Reshaping a minibinder against the pilin PilA

The starting design was a 68-residue helical minibinder set against the Tfp pilus assembly protein PilA, a major pilin from Bacteroidota. All structures and shifts in binding described here came from computation, not from measurement.

Target sequence, possibly one domain of the protein: MKRLNILFLIILFMTACQSGDTEQLVTIGNKYSISLPSFLVKASTTLNEDASLQYLHTWKEFYVIVIDESKSEMQKALEDNNLTETYSNDIKGYSDLLLKGFEQSVSISQKSEIKDTLVNNMPARILTINGTAEGINAFYSIAFIQGKERYYQVMAWTLSSKEYEYKDRMNRIMYSFKEL

Starting binder sequence: MTLKEKLLKEVKEEFKEMSKGSGSFRNFASKAASGGAGLDENSNEYKAFLQMALSRKLKKVEEELEKQ

Folding the sequences together gives this model.
Amino acid sequence: MKRLNILFLIILFMTACQSGDTEQLVTIGNKYSISLPSFLVKASTTLNEDASLQYLHTWKEFYVIVIDESKSEMQKALEDNNLTETYSNDIKGYSDLLLKGFEQSVSISQKSEIKDTLVNNMPARILTINGTAEGINAFYSIAFIQGKERYYQVMAWTLSSKEYEYKDRMNRIMYSFKEL
Amino acid sequence: MTLKEKLLKEVKEEFKEMSKGSGSFRNFASKAASGGAGLDENSNEYKAFLQMALSRKLKKVEEELEKQ
């Protein structure tokens, strides 16, 4: 009886360790770190030329990118293109500008309220979007995060049919972002 | 053609390819993150995105040269 109880505990422990809920810490140079589901792998082909981080799982249809932008270069671009009265050089102006572009590329069916919050003591704006691009219904989780000298866009997406399965993991990804 | 002119041409081509769609789910959703691809080329926002994308490309080249 004692040997059977020990074997049962070992089996239970092994099944818990085989769960797909583990995370991996990914560090990009000396700029930032982010915790990703361990089932994501670095993209072998470019998803987005602007991204400093690109991880995915093709079977699960789970994709994550991070784009970063210099605050000083954004200010210069706003000035040079007569946009300083439309967009502030802060997290609100950054997110508004990026979302304007996003809305022209994706036919949005649902957009959450934007949550103004802190991610590891950094000002952040977080939302989710359901939309259609090229005939495919997608769910997006997006965080715009204000660093010291840079802005960051953390975007995760999946099929709309997988929203329920992945939304909480995507939210955890957003809040794991840390500038170094 | 200068390096800056070459990189600007590359960014414009990338924006065109992004706006056409790639036929791949993993790729087209990522294009929306760049911001500029769907905008009117005459808009001030498009020009700002183009300028920022060019600046990122120039910085990558400068960093590669400094490693040598």
């Amino acid at each position: 009886m004692k040997r059977l109880n020990i074997l049962f505990l070992i089996i239970l422990f092994m099944t818990a360790c085989q769960s797909g809920d583990t995370e991996q810490l990914v560090t990009i140079g000396n700029k930032y770190s982010i915790s990703l589901p361990s089932f994501l792998v670095k993209a072998s082909t470019t998803l987005n030329e602007d991204a400093s981080l690109q991880y995915l799982h093709t079977w699960k249809e789970f994709y994550v990118i991070v784009i970063d932008e210099s605050k000083s270069e954004m200010q210069k671009a706003l000035e040079d293109n007569n946009l300083t009265e439309t967009y502030s050089n802060d997290i609100k102006g950054y997110s508004d500008l990026l979302l304007k572009g996003f809305e022209q590329s994706v036919s949005i069916s649902q957009k959450s309220e934007i949550k103004d919050t802190l991610v590891n003591n950094m000002p952040a704006r977080i939302l989710t979007i359901n939309g259609t691009a090229e005939g495919i219904n997608a769910f997006y989780s997006i965080a715009f995060i204000q660093g010291k000298e840079r802005y960051y866009q953390v975007m995760a997406w999946t099929l709309s049919s997988k929203e329920y399965e992945y939304k909480d993991r995507m939210n955890r990804i957003m809040y794991s972002f840390k500038e170094l | 053609m200068t390096l800056k002119e070459k990189l600007l041409k590359e960014v414009k081509e990338e924006f065109k390819e992004m706006s056409k769609g790639s036929g791949s789910f993993r790729n087209f959703a990522s294009k929306a993150a760049s911001g500029g691809a769907g905008l009117d080329e005459n808009s001030n926002e498009y020009k700002a995105f183009l300028q920022m994308a060019l600046s990122r490309k120039l910085k990558k080249v400068e960093e590669e040269l400094e490693k040598q």

The binder sat mainly on its second and third helices. On helix 2, Phe25 lay among target Tyr63, Ile136, Trp157 and Leu159, while Ala29, Ser30, Ala32 and Ala33 met a largely hydrophobic surface. On helix 3, Glu45, Phe49 and Met52 covered a helical part of the target, and Arg56 formed salt bridges with target Asp50 and Glu69. Each trial made replacements in the baseline, meaning the best binder so far.

Trial 1. The predicted bottom line on p.Ser30Tyr with p.Ser34Gln was essentially unaffected binding. On helix 2, Tyr30 gave up serine's hydrogen bond to the target Leu47 backbone but spread onto target Asn48, Gln54 and Ile65. Binder Gln34 kept a hydrogen bond to target Asp50 and lost the one to Asn48. Added packing may have offset the polar losses, and the baseline stood.

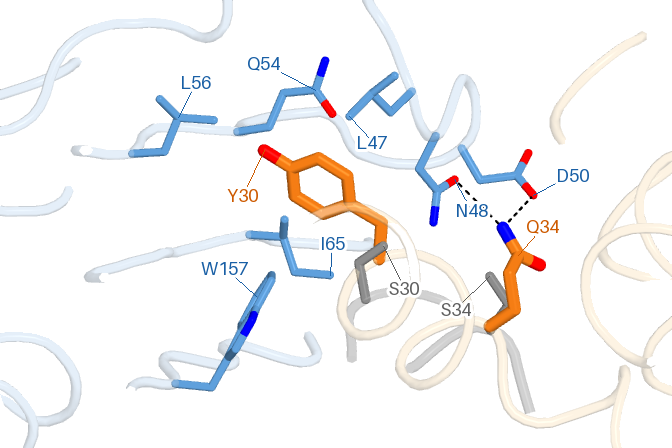
Binder p.Ser30Tyr and p.Ser34Gln near target Leu47, Asn48, Asp50 and Trp157, with old side chains gray, new ones orange and target residues blue. Throughout, dashed lines are the polar contacts of just the one model drawn; the text goes by what most predictions agree on, which may be fewer bonds.

Trial 2. Together, p.Arg26Phe, p.Ala33Leu and p.Asn44Val were expected to lower affinity greatly. Binder Leu33 reached target Ile65 but lost its backbone hydrogen bond to Gln153. Binder Phe26 and Val44 could not reproduce the hydrogen bonds to target Thr45 and the Asn81 backbone, respectively. Shedding polar anchors on both helices plausibly outweighed the new hydrophobic contact, and the set was dropped.

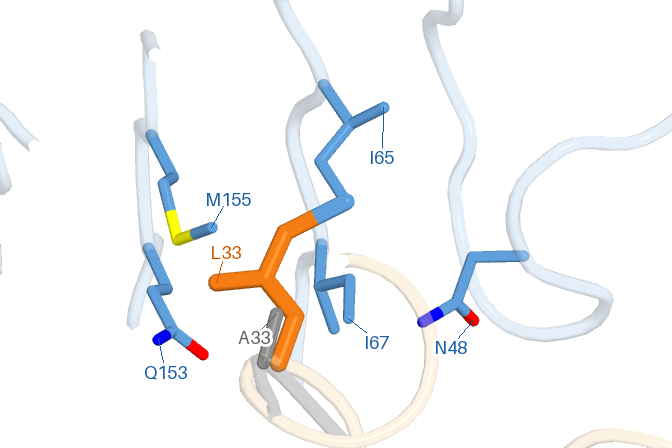
Binder p.Ala33Leu beside target Ile65, Gln153 and Met155.

Trial 3. The modelled complex bearing p.Glu14Gln and p.Phe49Leu was about as tight as the baseline's. On helix 1, Gln14 still touched target Glu49, now without a like charge. On helix 3, Leu49 met target Leu97 and Leu98 as phenylalanine had, suggesting that this patch could accept an aliphatic side chain. Neither replacement was kept.

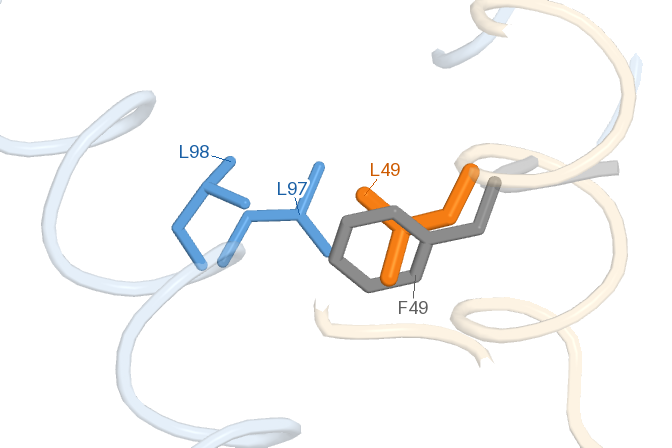
Binder p.Phe49Leu with target Leu97 and Leu98.

Trial 4. Edited by p.Phe25Trp, p.Phe28Met and p.Lys31Glu, the binder was predicted to bind about as strongly as before. Its Trp25 retained target Tyr63, Ile136, Trp157 and Leu159 but left Glu61, Ala138 and Thr158. Binder Met28 kept only target Glu134, and position 31 remained peripheral. The thinner packing on helix 2 did not explain the even outcome, and the baseline remained.

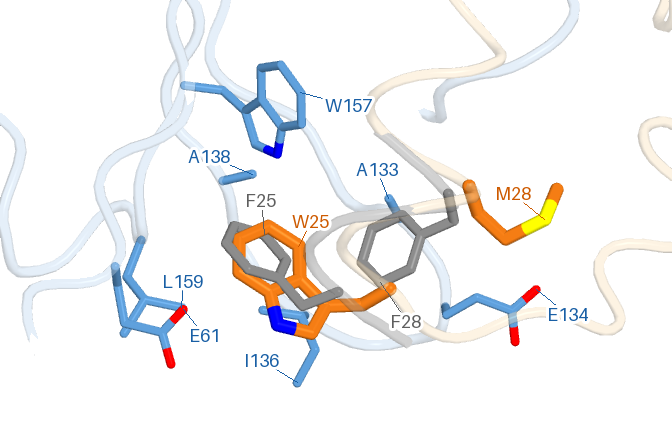
Binder p.Phe25Trp and p.Phe28Met among target Glu134, Ile136, Trp157 and Leu159.

Trial 5. With p.Ser22His, p.Ser30Thr and p.Met52His, the design ranked far below the baseline in predicted binding. It could not be placed reliably, so its contacts were unknown. Previously, binder Ser22 had only grazed the target from a loop, whereas Ser30 had fitted against target Leu47 and Trp157, and Met52 against target Glu69, Met74 and Ala77. Branching at position 30 or a polar ring at 52 may have spoiled those fits. All were discarded.

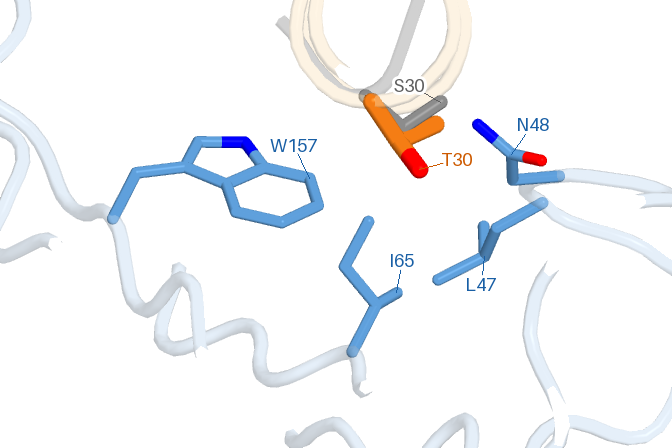
Binder p.Ser30Thr with target Leu47, Asn48, Ile65 and Trp157.

Trial 6. Computed affinity after p.Glu45Ile, p.Lys47Ser and p.Ala48Trp, all on helix 3, was sharply reduced. No trustworthy pose emerged, leaving only the old contacts as clues. Isoleucine could not supply binder Glu45's hydrogen bond to target Tyr87 or its salt bridge to Lys100. Tryptophan may also have been too large where binder Ala48 had met target Ala77 and Asn81. The baseline stood.

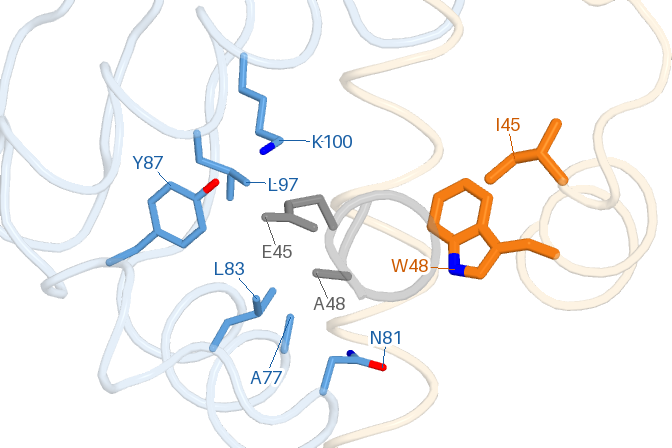
Binder p.Glu45Ile and p.Ala48Trp, overlaid on the earlier pose, near target Ala77, Asn81, Tyr87 and Lys100.

Trial 7. For p.Asn27Met, p.Glu45Gln and p.Lys47Tyr, the prediction came down to much poorer binding. Again the binder's placement was uncertain. Its Asn27 and Lys47 had scarcely reached the target, while glutamine at 45 removed the charge that had paired with target Lys100. The contacts could not identify a cause, and nothing was carried forward.

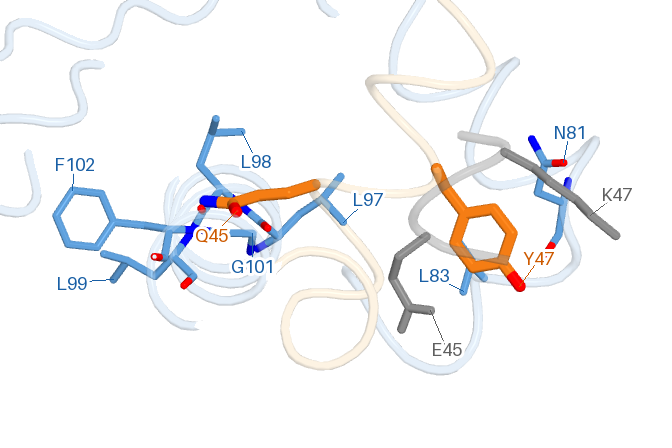
Binder p.Glu45Gln and p.Lys47Tyr, overlaid on the earlier pose, near target Asn81, Leu83 and Leu97.

Trial 8. The pair p.Phe25Trp and p.Ala29Asn was expected to raise affinity. Binder Trp25 stayed in the hydrophobic patch and added a hydrogen bond to the target Ala133 backbone, which an indole can donate and a phenyl ring cannot. One helical turn along, Asn29 preserved alanine's packing against target Tyr140 and Trp157 and hydrogen-bonded to Tyr140. Adding polar bonds within a packed surface probably helped, although binder Arg26 lost its bond to target Thr45. Both replacements entered the baseline, with neither tested alone.

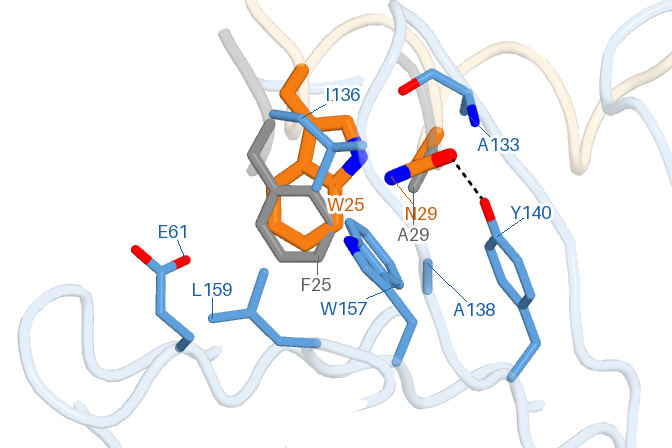
Binder p.Phe25Trp and p.Ala29Asn among target Ala133, Ile136, Tyr140 and Trp157.

Trial 9. The complex bearing p.Ser30Asn and p.Gln51Met was modelled as far looser than the new baseline's. Binder Asn30 made no lasting contact where serine had engaged target Leu47, Asn48, Ile65 and Trp157. On helix 3, Met51 still lay against target Ala77 and Asp80 but lacked glutamine's hydrogen bonds to Asp80 and Asn81. Either loss could have mattered, and both replacements were dropped.

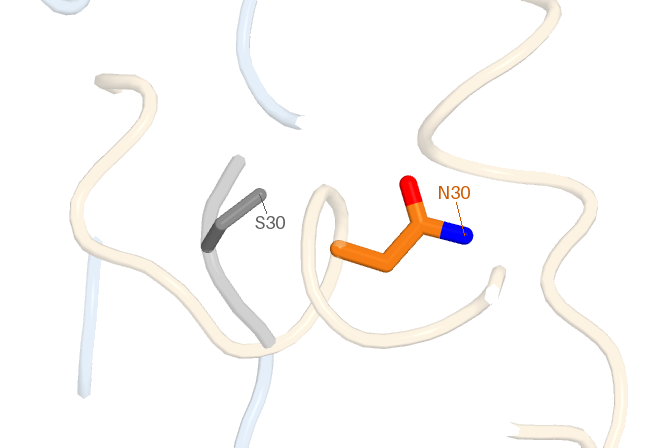
Binder p.Ser30Asn, with the old binder overlaid on the new pose.

Trial 10. Once edited by p.Asn27Gly and p.Ser30Ile, the binder was predicted to bind much less strongly. Its Gly27 nearly lost touch with target Leu47. Binder Ile30 rested against target Asn48 and Trp157, without serine's hydrogen bonds or its packing against Leu47 and Ile65. Flexible glycine and beta-branched isoleucine may also have unsettled helix 2. The baseline was retained.

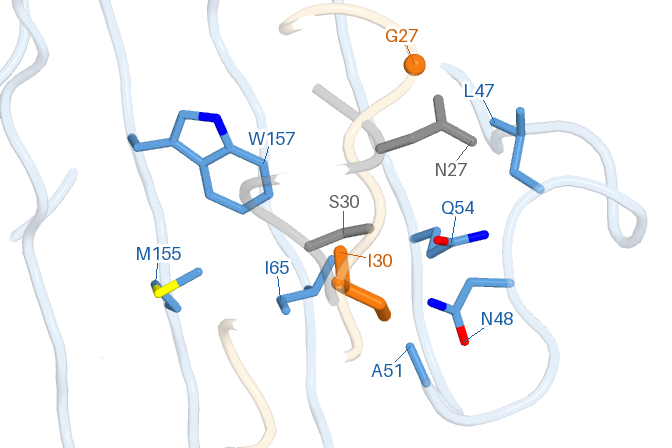
Binder p.Ser30Ile and p.Asn27Gly near target Leu47, Asn48, Ile65 and Trp157.

Trial 11. With p.Phe28Tyr, p.Met52Val and p.Lys60Arg, the design ranked alongside the baseline in predicted binding. Binder Tyr28 kept the ring's packing and added a hydrogen bond to the target Ser105 backbone, while binder Arg60 gained salt bridges to target Glu49 and Asp50. The shorter Val52 no longer reached target Ala77. Gains and losses may have cancelled, and the set was not adopted.

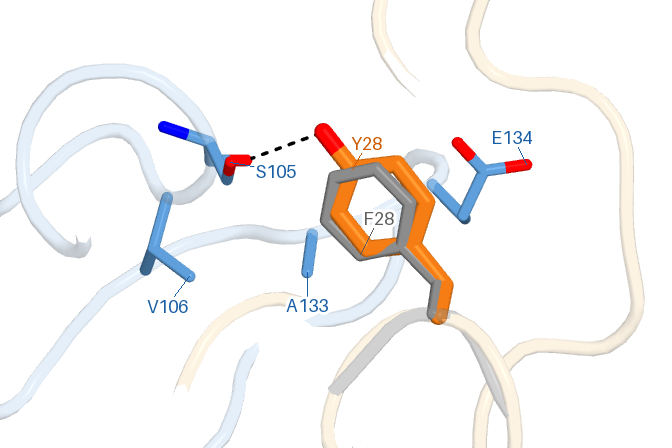
Binder p.Phe28Tyr beside target Ser105, Val106, Ala133 and Glu134.

Trial 12. Predicted affinity after p.Ala33Val, p.Ser34Thr and p.Glu45Lys fell steeply. With no dependable pose, any explanation was tentative. Branched side chains may have crowded helix 2 where Ala33 had met target Gln153 and Met155 and Ser34 had bonded to target Asn48. Lysine at 45 would also have brought positive charge near target Lys100. None was kept.

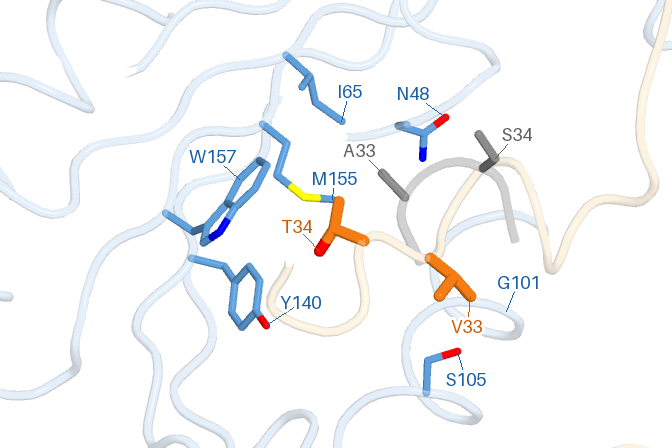
Binder p.Ala33Val and p.Ser34Thr with target Asn48, Ile65, Met155 and Trp157.

Trial 13. The computed verdict on p.Gly23Ile, p.Phe28Lys and p.Glu45Gln was little change in binding. Binder Ile23 stayed at the fringe, in a loop, and Lys28 traded contact with target Ala133 for a salt bridge to Glu134. Binder Gln45 still touched target Leu83 and Tyr87 but lost Leu97, Lys100 and the Tyr87 hydrogen bond. A negative charge at 45 thus seemed dispensable in this combination. The baseline stood.

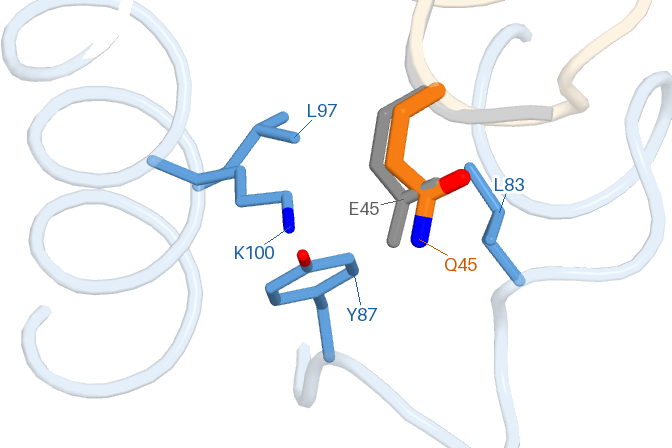
Binder p.Glu45Gln near target Leu83, Tyr87, Leu97 and Lys100.

Trial 14. Introducing p.Asn27Gln, p.Phe28Tyr and p.Ser30Ala into helix 2 was expected to raise affinity. The longer Gln27 hydrogen-bonded to the target Thr46 backbone, and Tyr28 again bonded to the target Ser105 backbone. Binder Ala30 lost serine's bond to target Leu47 but preserved its packing and its backbone bond to target Asn48. The new bonds and alanine's preference for helices may each have contributed. All three replacements joined the baseline.

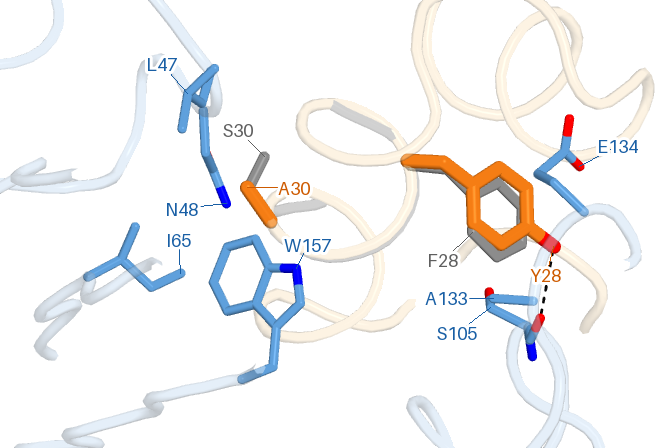
Binder p.Ser30Ala and p.Phe28Tyr among target Leu47, Ile65, Ser105 and Trp157.

Trial 15. The modelled complex carrying p.Ala32Ile and p.Lys57Arg was looser than the updated baseline's. Binder Ile32 extended beyond target Phe102 to Ser105 and Val106, and on helix 3, Arg57 switched the salt bridge from target Glu49 to Asp50. Meanwhile, binder Gln27 lost its bond to target Thr46, and binder Tyr28 its packing against target Ser105. Extra bulk may have displaced these neighbors, and the pair was dropped.

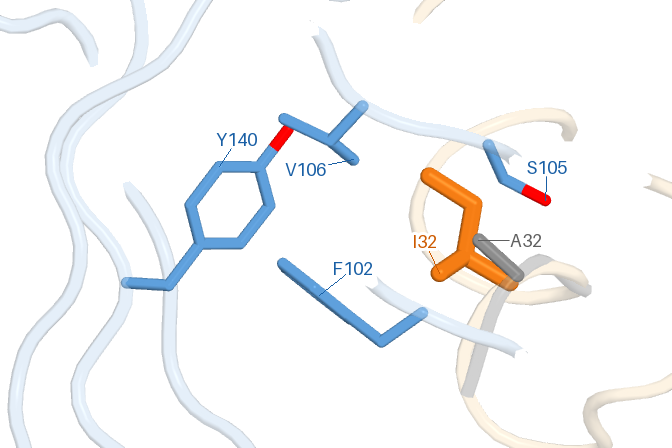
Binder p.Ala32Ile beside target Phe102, Ser105, Val106 and Tyr140.

Trial 16. Given p.Asn44Pro and p.Phe49Leu, the binder was predicted to bind less strongly. Its Pro44 kept target Leu83 but lost both packing and the backbone hydrogen bond at target Asn81. Binder Leu49 held target Leu97 and Leu98 but not Gly101. Since leucine had been tolerated in trial 3, proline was the likelier cause, though on a different background. The baseline was unchanged.

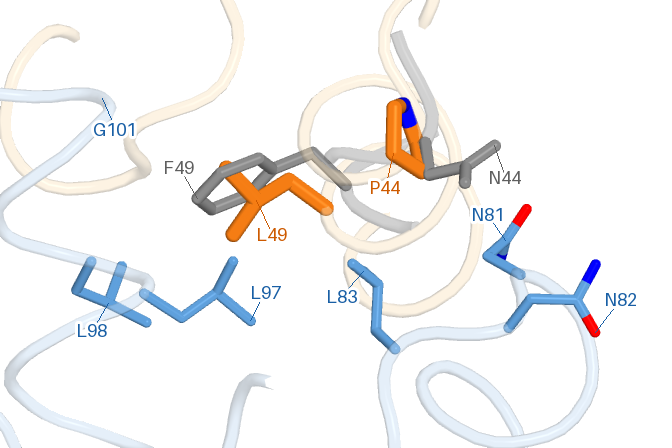
Binder p.Phe49Leu and p.Asn44Pro near target Asn81, Leu83, Leu97 and Leu98.

Trial 17. With p.Ala32Ile and p.Asn44Pro, the design ranked below the baseline in computed binding. Binder Ile32 reached target Ser105, while Tyr28 again stopped packing there and Gln27 lost its bond to target Thr46. Binder Pro44 again let go of target Asn81. The same local costs seemed to recur, and neither replacement was kept.

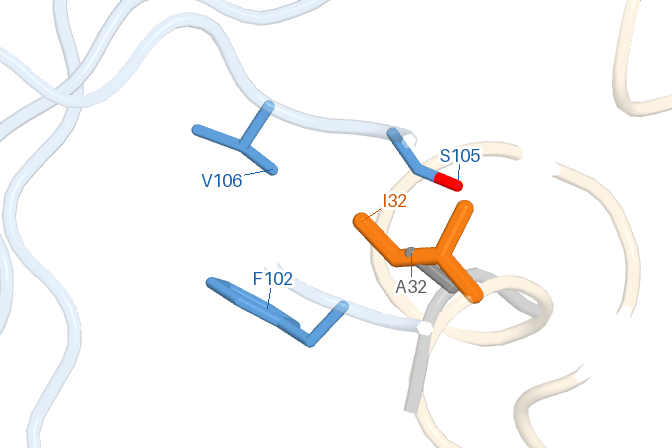
Binder p.Ala32Ile with target Phe102, Ser105 and Val106.

Trial 18. Expected affinity after p.Ala32Ile, p.Glu41Pro and p.Asn44Pro was reduced. Binder position 41, in a loop, had no persistent target contact before or after. Binder Ile32 again gained target Ser105, but the hydrogen bonds to target Thr46 and Asn81 were missing. Any loop stiffening from Pro41 apparently failed to compensate, and the baseline stood.

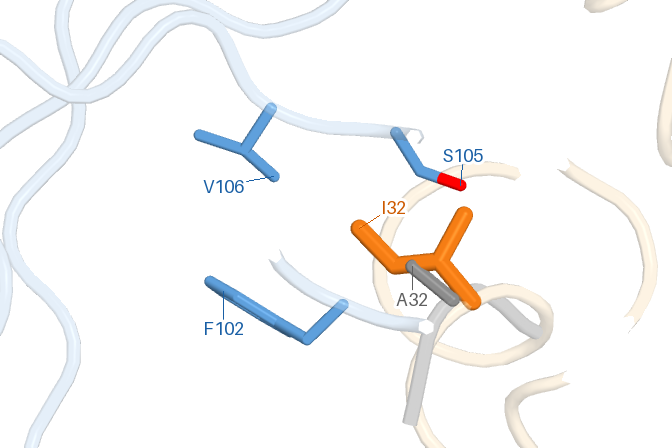
Binder p.Ala32Ile shown against target Phe102, Ser105 and Val106.

The best design overall came from trial 14 and carried p.Phe25Trp, p.Asn27Gln, p.Phe28Tyr, p.Ala29Asn and p.Ser30Ala, all on helix 2. Its interface was modelled with confidence, and its predicted binding was far better than the starting design's.

Final binder sequence: MTLKEKLLKEVKEEFKEMSKGSGSWRQYNAKAASGGAGLDENSNEYKAFLQMALSRKLKKVEEELEKQ

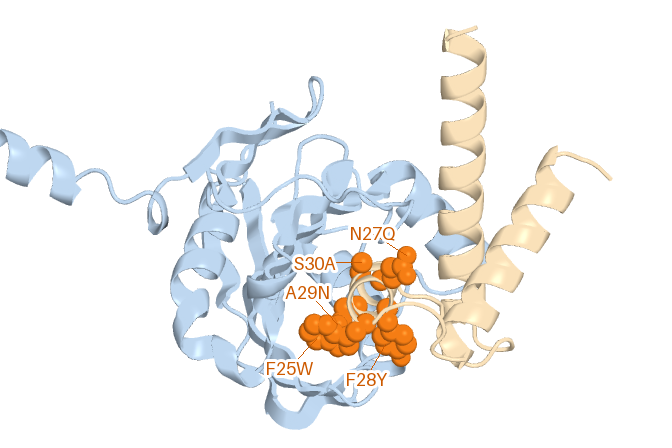
The whole final complex, with the target pale blue, the binder pale orange and side chains that differ from the start as orange spheres.

Against this target, the predictions favored a helix 2 that kept its hydrophobic packing while adding hydrogen bonds, especially to the target's backbone. That meant tryptophan at binder position 25, glutamine at 27, tyrosine at 28 and asparagine at 29, although the gains belonged to combinations. Alanine was the favored residue at 30, where serine and even tyrosine were accommodated, while threonine, asparagine and isoleucine appeared only in sets predicted to bind much worse. Every set that enlarged Ala32 or Ala33 also lost ground.

On helix 3, the predictions favored keeping the original contacts: hydrogen-bonding amides at binder positions 44 and 51 for the target's Asp80 and Asn81 region, a small residue at 48, hydrophobic side chains at 49 and 52, and glutamate, or possibly glutamine, at 45. Basic residues at 56, 57 and 60 complemented target Glu49, Asp50 and Glu69. The combinations to avoid were those that put proline at 44, added bulk at the closely fitted alanines 32, 33 and 48, or exchanged the amides at 44 and 51 for nonpolar side chains.